# Designing a nanobody against a Paraburkholderia unamae toxin

The target is a toxin from Paraburkholderia unamae, or possibly one domain of it.

Target sequence: MDASFVELSLFRVRRPDYLDDEEYRALQNELLVNPAKGDVIKHSGGLRKLRCKDSRRQKGKRGGLRVIYYYYWVGGTQFWMFYIYAKDEMDDLTSHEAKALGVMLDAEIERRIAK

Starting nanobody, numbered sequentially along the chain: QVKLQESGGGLVQPGESLTLSCAVSVRLDDVESVGWYRQAPGKQREMVASILPGGLTFYLDSVKGRFTVSRDNTKNTVKLQMNSLKPEDTAIYYCNADLGFDVDGESYWGQGTQVTVSS

This is the structural model for those sequences.
């Protein structure tokens, strides 16, 4: 199955600090096998939070990486990569924040449909 | 194409403040994200602060509490208020706008503005 991974700049620029190219390729392969692997973020309109191991930054400690993404399957398989962070850097999104991301997501989907 | 013009950089002493400004040539309502990135000599570019529709902001951990990103949709400008500046904040600061999730990378960058904090 061919798919595209489309990244916001804040994800693209941050990603190498958390996952090298080999680790990112492995994450991409996991998503290709199971696009719904991440947990749905409540109130976000379908954004998902994927948990993965932070073997590069936190040896021997609890914690891991979080990737916020959307699985867009209309007209082909796309993964929209929003953000990457370590668990100890950021708390979970509040419901207000998740709703704000949902507005962004809905607008992008509408933009594609309006064509 | 989208044009981004940064301003407000300069040379300051530690502990001082600067305000960076970015003029964007399209409506900010039409972008997915807009924000500030920086690159110091010999280092990789890093995200400093980003703002998404609805006002959600993300910050580099080392600048939280010191920097504030904001936007004015009526003036199509994005600002970065930088307080309590430190020598490690020395870098070229770039404005960036992502218009959508397109494979062709509808991602636009300004030319950058230099910020230097004396050590």
């Amino acid at each position: 199955m061919d798919a595209s991974f489309v990244e916001l700049s804040l994800f693209r620029v941050r990603r190498p600090d958390y996952l090298d190219d080999e680790e990112y390729r492995a994450l991409q392969n996991e998503l290709l096998v199971n696009p719904a692997k991440g947990d749905v973020i409540k109130h976000s309109g379908g954004l998902r939070k994927l948990r993965c191991k932070d073997s590069r930054r936190q040896k021997g400690k609890r914690g891991g990486l979080r990737v916020i993404y959307y699985y867009y399957w209309v007209g082909g398989t796309q993964f929209w990569m929003f953000y990457i962070y370590a668990k100890d850097e950021m708390d979970d999104l509040t419901s207000h924040e998740a709703k704000a991301l949902g507005v962004m997501l809905d607008a992008e989907i509408e933009r594609r449909i309006a064509k | 194409q989208v044009k981004l013009q940064e301003s407000g950089g300069g040379l300051v002493q530690p502990g001082e403040s600067l305000t960076l400004s970015c003029a964007v040539s399209v409506r900010l309502d039409d972008v997915e994200s807009v924000g500030w990135y920086r690159q110091a000599p010999g280092k990789q570019r890093e995200m400093v602060a980003s703002i998404l529709p609805g006002g959600l902001t993300f910050y580099l951990d080392s600048v939280k509490g010191r920097f504030t990103v904001s936007r004015d949709n009526t003036k199509n400008t994005v600002k970065l208020q930088m307080n309590s500046l430190k020598p490690e904040d020395t870098a070229i600061y770039y404005c960036n706008a992502d218009l959508g999730f397109d494979v062709d990378g509808e991602s636009y960058w300004g030319q950058g503005t230099q910020v230097t904090v004396s050590s």

All structures and binding outcomes here are computer predictions, not measurements.

## CDR2 and the patch around target Met90

Q: Trial 1 makes Leu56→Phe and Phe58→Lys in the binder's CDR2. Leu56 rests against target Glu97 and Leu101, and Phe58 against Leu10, Tyr83 and Met90. Is the pair likely to make the binder stickier?

A: No, likely far less sticky, and no reliable complex is predicted. A charged lysine probably suits this largely hydrophobic patch poorly, though the bulkier residue at 56 may also contribute.

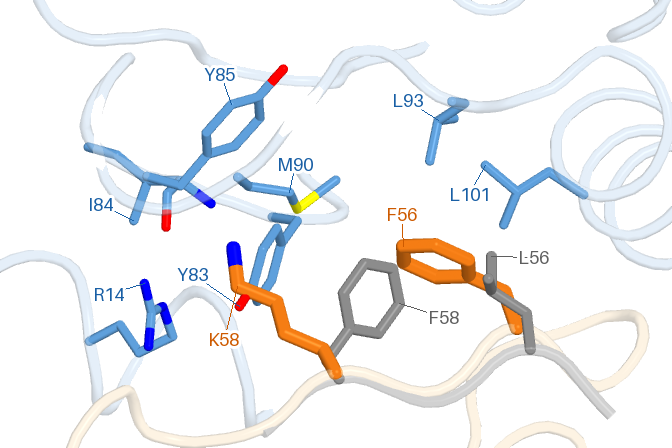
Leu56→Phe and Phe58→Lys, overlaid on the earlier pose near target Tyr83, Met90 and Leu101, with old side chains gray, new ones orange and target residues blue. In every panel, a dashed line is a polar contact in that particular model; only those that persist from model to model count as bonds in the text.

## CDR3 and the target's N-terminal region

Q: Trial 2 combines Ser33→Arg in CDR1 with Phe101→Thr in CDR3. Ser33 grazes target Leu8 and Leu10. Phe101 nestles among target Val6, Leu8, Trp80, Phe82, Met104 and Glu108, and its backbone hydrogen-bonds to Arg112. Does predicted binding match, exceed or fall short of the current lead's?

A: It falls far short, with no dependable placement on the target. Threonine may leave the pocket underfilled, and arginine may crowd the leucines. This trial cannot separate the two.

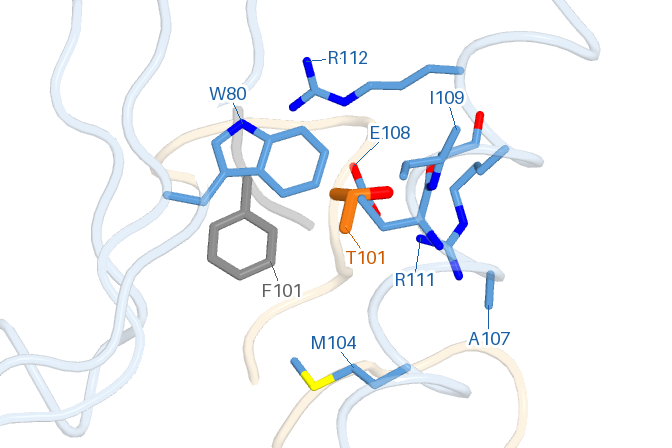
Phe101→Thr, overlaid on the earlier pose near target Trp80, Met104 and Glu108.

Q: Trial 3 makes Ser50→Thr in CDR2 and Asp98→Leu in CDR3. Ser50 touches target Leu10, while Asp98 lies against Leu8 and Ser9 and hydrogen-bonds to Ser9's side chain and backbone. What is the predicted binding verdict?

A: Unfavorable: much weaker binding, without a credible bound arrangement. Leucine's side chain cannot hydrogen-bond, a plausible cause, although threonine's extra methyl group could also matter.

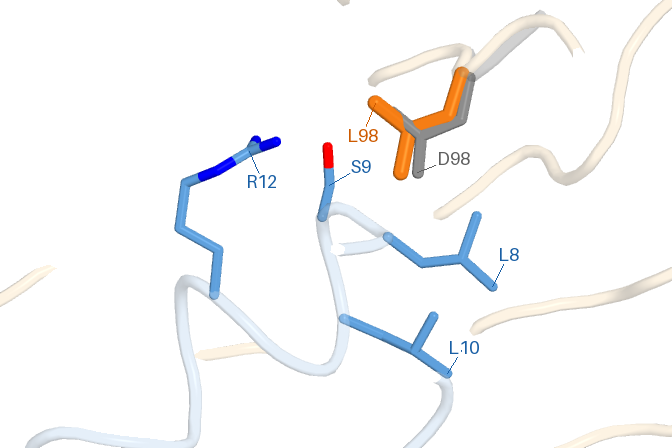
Asp98→Leu, overlaid on the earlier pose beside target Leu8, Ser9 and Leu10.

Q: Trial 4 tries Phe101→Tyr alone, in the pocket lined by target Leu8, Trp80 and Phe82. Is binding predicted to be tighter or looser?

A: Much looser, and the binder's position becomes uncertain. Tyrosine adds only a hydroxyl, which suggests that the pocket lacks either room or a hydrogen-bonding partner for it.

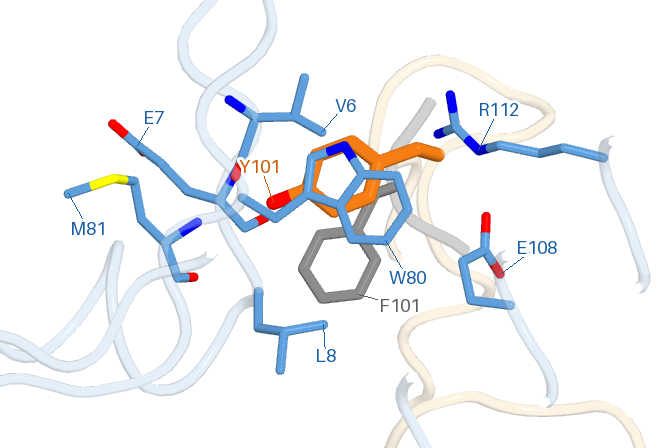
Phe101→Tyr, overlaid on the earlier pose among target Val6, Leu8 and Trp80.

Q: Trial 5 makes Asp98→His, replacing the binder residue that hydrogen-bonds to target Ser9. What consequence is expected for binding?

A: Predicted binding becomes far weaker, and no trustworthy complex emerges. Since this change stands alone, it shows that position 98 is sensitive. Histidine is polar, but like leucine it probably cannot reproduce the compact carboxylate's bonds to Ser9.

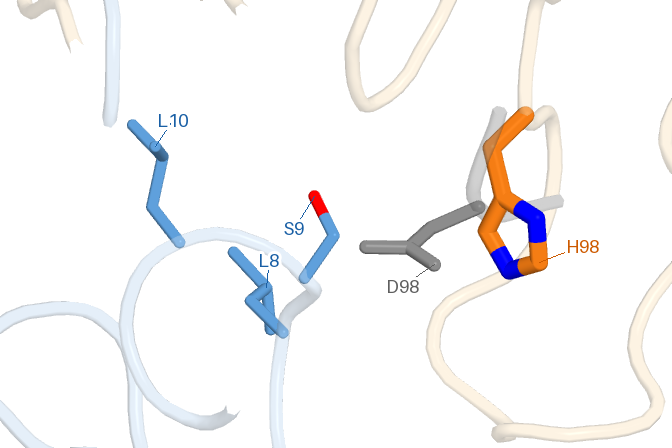
Asp98→His beside target Leu8, Ser9 and Leu10.

Q: Trial 6 makes Phe101→Val, where the binder's ring meets target Leu8, Trp80 and Phe82. Is this likely to make the binder stickier?

A: No, likely much less sticky, with the binding geometry left unresolved. Hydrophobicity alone seems insufficient: valine is short and branched, and presumably cannot fill the space of a flat ring.

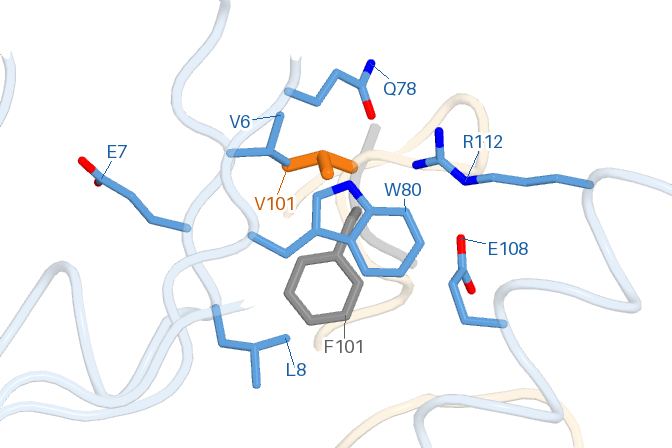
Phe101→Val, overlaid on the earlier pose near target Val6, Leu8 and Trp80.

## CDR2 and the edge of CDR3

Q: Trial 7 makes Leu52→Val in CDR2, where the leucine leans on Met104 in a target helix. Does the variant retain, exceed or fall short of the current lead's predicted binding?

A: It falls well short and cannot be placed with confidence. Valine is one carbon shorter and branches closer to the backbone, so it may fail to reach Met104 or may disturb the loop.

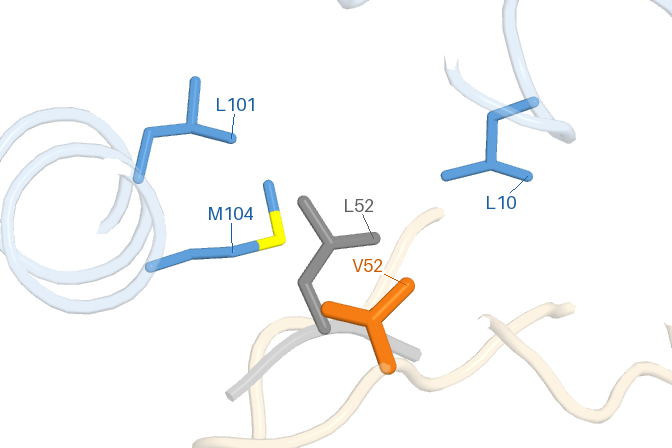
Leu52→Val near target Leu10, Leu101 and Met104.

Q: Trial 8 pairs Phe58→Leu in CDR2 with Leu99→Asn in CDR3. Phe58 covers target Leu10, Tyr83 and Met90, while Leu99 only brushes Glu108 and Arg111. What is the computed verdict on binding?

A: Unfavorable: far weaker, with no convincing complex. Both variants that remove Phe58 fare badly, hinting that its broad ring matters. Each carries a second change, however, so this remains an inference.

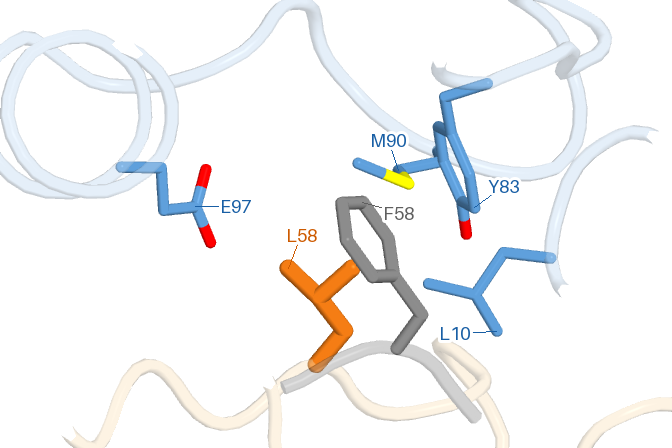
Phe58→Leu near target Leu10, Tyr83 and Met90.

Q: Trial 9 makes Gly55→Asp in CDR2 and Asp102→Glu in CDR3. Gly55 has no lasting contact with the target, and Asp102 skims target Val6 and Arg112. Is the modelled binding tighter or looser?

A: Tighter, and both changes enter the current lead. Asp55 stays clear of the target, and Glu102 makes the same faint contacts as before. The contacts do not explain the gain, and neither change can be credited alone.

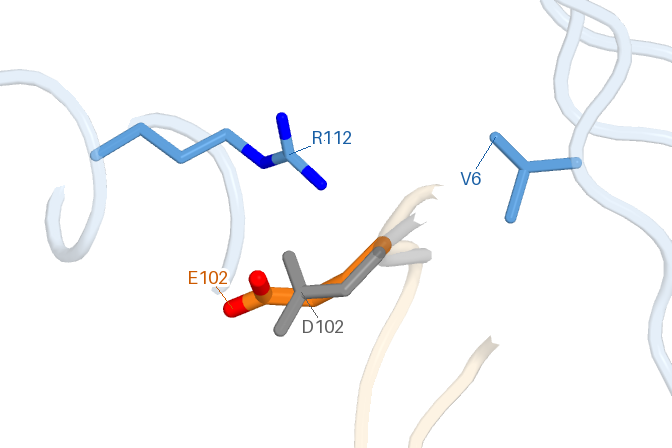
Asp102→Glu near target Val6 and Arg112.

## Across the three CDR loops

Q: Trial 10 applies Phe101→Tyr to the current lead, where Phe101 contacts target Leu8, Trp80, Phe82 and Glu108 and its backbone bonds to Arg112. What is the predicted consequence for binding?

A: It becomes much weaker, and again no reliable complex forms in the prediction. Seeing this in a second background supports the idea that the pocket cannot accommodate the hydroxyl.

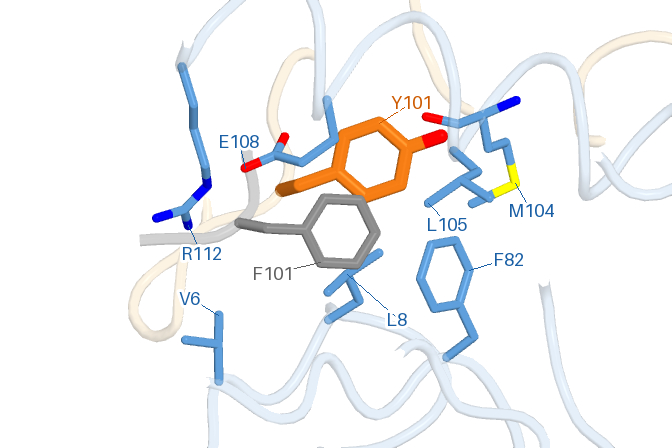
Phe101→Tyr among target Leu8, Phe82, Met104 and Glu108.

Q: Trial 11 makes Ser33→Ala in CDR1 and Tyr59→Trp in CDR2. Ser33 lightly touches target Leu8 and Leu10, and Tyr59 lightly touches Tyr83. Is the pair likely to make the binder stickier?

A: Yes, likely stickier, and both changes are carried forward. Neither new residue keeps a steady target contact, and binder Glu32 loses its salt bridge to target Arg111. The contacts offer no explanation, though an indirect effect on loop shape is possible.

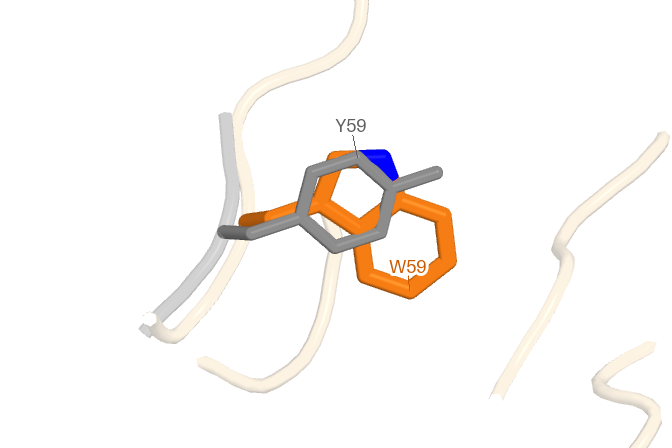
Tyr59→Trp, with no target residue close enough to be drawn.

Q: Trial 12 makes Pro53→Ile in CDR2, where the proline sits against target Met104. Does predicted binding match, exceed or fall short of the current lead's?

A: It exceeds it, and Ile53 joins the current lead. Isoleucine keeps the Met104 contact and also reaches target Ala107, one helical turn along. Binder Glu32 regains its salt bridge to Arg111, and now touches Glu108 and hydrogen-bonds to its backbone. Meanwhile, Glu32 loses contact with target Met104, Leu52 with Leu101, and Leu56 with Leu93. The gain may come from better hydrophobic coverage of the helix, along with a small shift in how the loops sit.

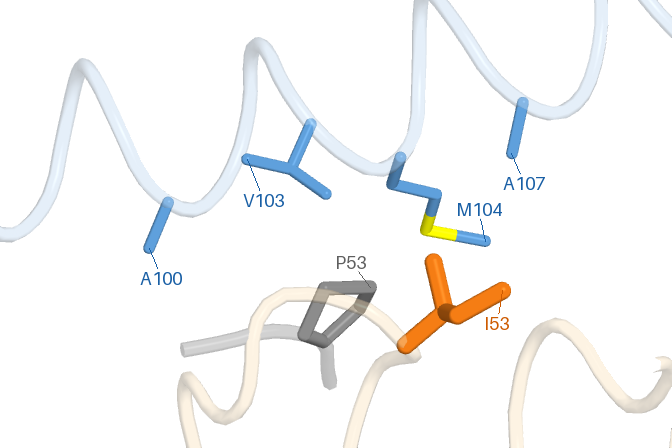
Pro53→Ile beside target Val103, Met104 and Ala107.

Q: Trial 13 combines Ala33→Asn in CDR1 with Phe101→Met in CDR3. Ala33 makes no steady contact, while Phe101 now touches target Val6, Glu7, Leu8, Trp80, Met81, Phe82, Met104 and Glu108. What is the predicted binding verdict?

A: Unfavorable: much weaker binding. Asn33 just reaches Leu8. Met101 keeps Leu8, Trp80, Phe82 and Glu108, and its backbone bonds to Glu108 and Arg112, but it loses the ring's other contacts. The Glu32 salt bridge and Ile53's contact with Ala107 also disappear. A flexible chain probably fills the pocket less well than a ring, although Asn33 may share responsibility.

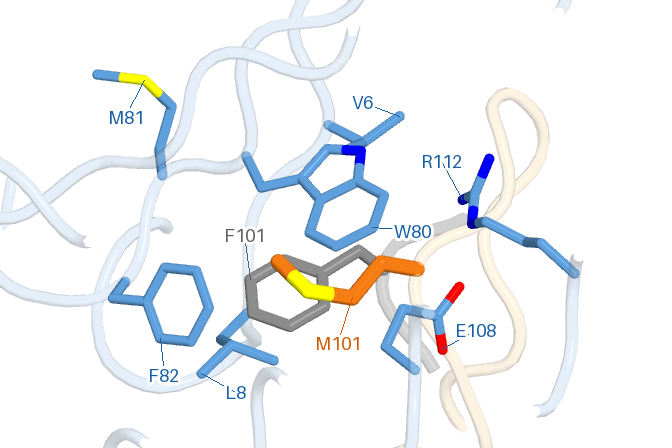
Phe101→Met among target Leu8, Trp80, Phe82 and Glu108.

## CDR3 and the contacts near target Leu10

Q: Trial 14 makes Leu99→Met in CDR3, where the leucine makes only glancing contact with target Arg111. Is binding expected to be tighter or looser?

A: Neither, really: predicted binding is about the same, and the current lead keeps Leu99. The backbone of Met99 hydrogen-bonds to Arg111, and binder Glu106 gains a salt bridge to it. Such peripheral polar contacts may add little because they compete with water.

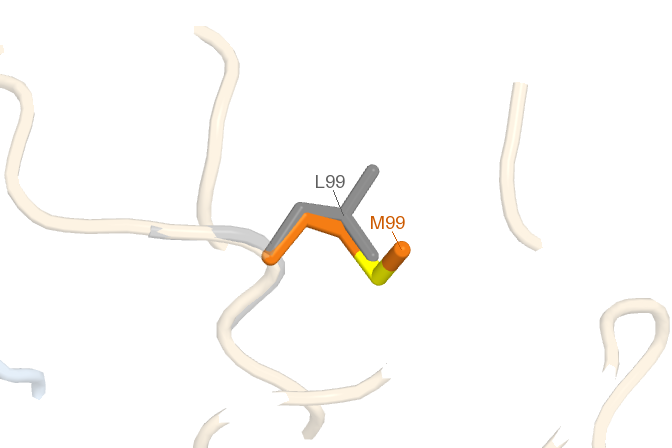
Leu99→Met, with no target residue near enough to be shown.

Q: Trial 15 makes Ser50→Glu in CDR2 and Glu102→Asp in CDR3. Ser50 lies against target Leu10, and Glu102 grazes Arg12. What does the pair do to predicted binding?

A: It becomes far weaker. Glu50 still touches Leu10, and Asp102 brushes Val6. Binder Met47 loses contact with target Arg14, and Phe58 with Met90 and Leu101. A larger, charged residue beside Leu10 may unsettle this hydrophobic area, but the change at 102 also undoes part of an earlier gainful pair, so the cause is not isolated.

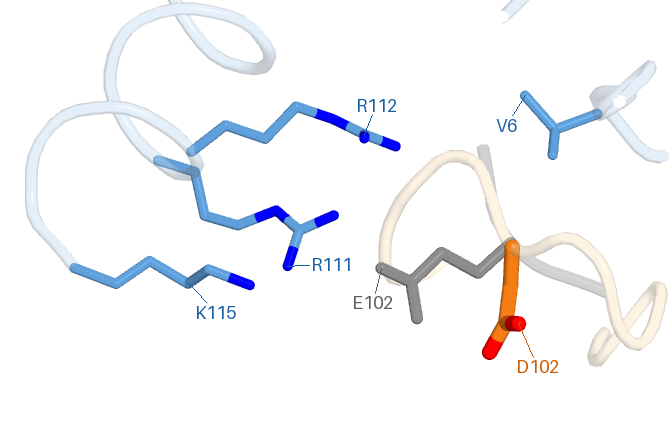
Glu102→Asp near target Val6, Arg111 and Arg112.

Q: Trial 16 makes Leu52→Gly in CDR2 and Asn96→Asp in CDR3. Leu52 contacts target Met104, and Asn96 hydrogen-bonds to Ser9. Is the pair likely to make the binder stickier?

A: No, likely far less sticky, with no dependable bound structure. Glycine removes the side chain entirely, and the result agrees with valine's in suggesting that leucine's reach matters. Aspartate also removes a hydrogen-bond donor and adds a charge near Ser9, which may contribute.

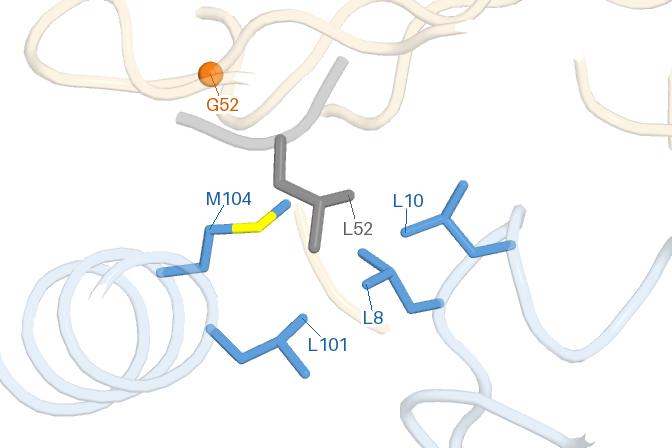
Leu52→Gly near target Leu10, Leu101 and Met104.

Q: Trial 17 makes Phe101→Gln, replacing the ring held among target Val6, Leu8, Trp80, Phe82 and Met104. Does the variant retain, exceed or fall short of the current lead's predicted binding?

A: It falls far short, and its placement is unreliable. A polar amide is probably costly to bury here. Taken together, the replacements suggest that this pocket needs both the shape and the nonpolar character of phenylalanine.

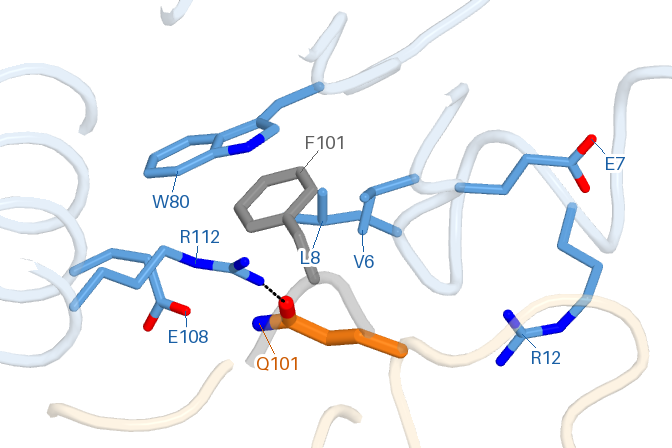
Phe101→Gln near target Val6, Leu8 and Trp80.

## The complete interface

The best design overall is the one from trial 12, carrying Ser33→Ala, Pro53→Ile, Gly55→Asp, Tyr59→Trp and Asp102→Glu. It is predicted to bind far better than the starting nanobody, with a confidently modelled interface.

Final sequence: QVKLQESGGGLVQPGESLTLSCAVSVRLDDVEAVGWYRQAPGKQREMVASILIGDLTFWLDSVKGRFTVSRDNTKNTVKLQMNSLKPEDTAIYYCNADLGFEVDGESYWGQGTQVTVSS

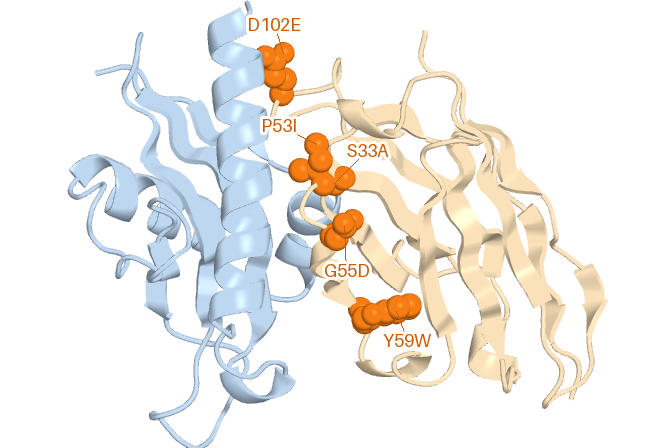
The whole final complex, with the target pale blue, the binder pale orange and side chains that differ from the start as orange spheres.

## What this target wants from a binder

The predictions favor phenylalanine at binder position 101, in the pocket around target Leu8, Trp80 and Phe82. Tyrosine, valine and glutamine each sharply weaken predicted binding, as do pairs containing threonine or methionine.

At target Ser9, they favor Asp98, accompanied by hydrogen bonds from binder Asn96 and Ser107. Along the target helix bearing Met104 and Ala107, they favor sizeable aliphatic side chains: Leu52 and Ile53. Binder Glu32 adds a salt bridge to Arg111.

Around target Leu10, Tyr83 and Met90, the predictions favor keeping the aromatic Phe58 and the small Ser50, though this evidence comes only from paired changes. Framework residues Tyr37, Met47 and Trp109 cover target Leu10, Val13 and Arg14 between them, but their preferences are untested.

Ala33 with Trp59, and Asp55 with Glu102, are favored as pairs for reasons the contacts do not reveal. Overall, the predictions argue against replacing Phe101 or Asp98, shortening Leu52, or placing charges against the hydrophobic patch at target Leu10.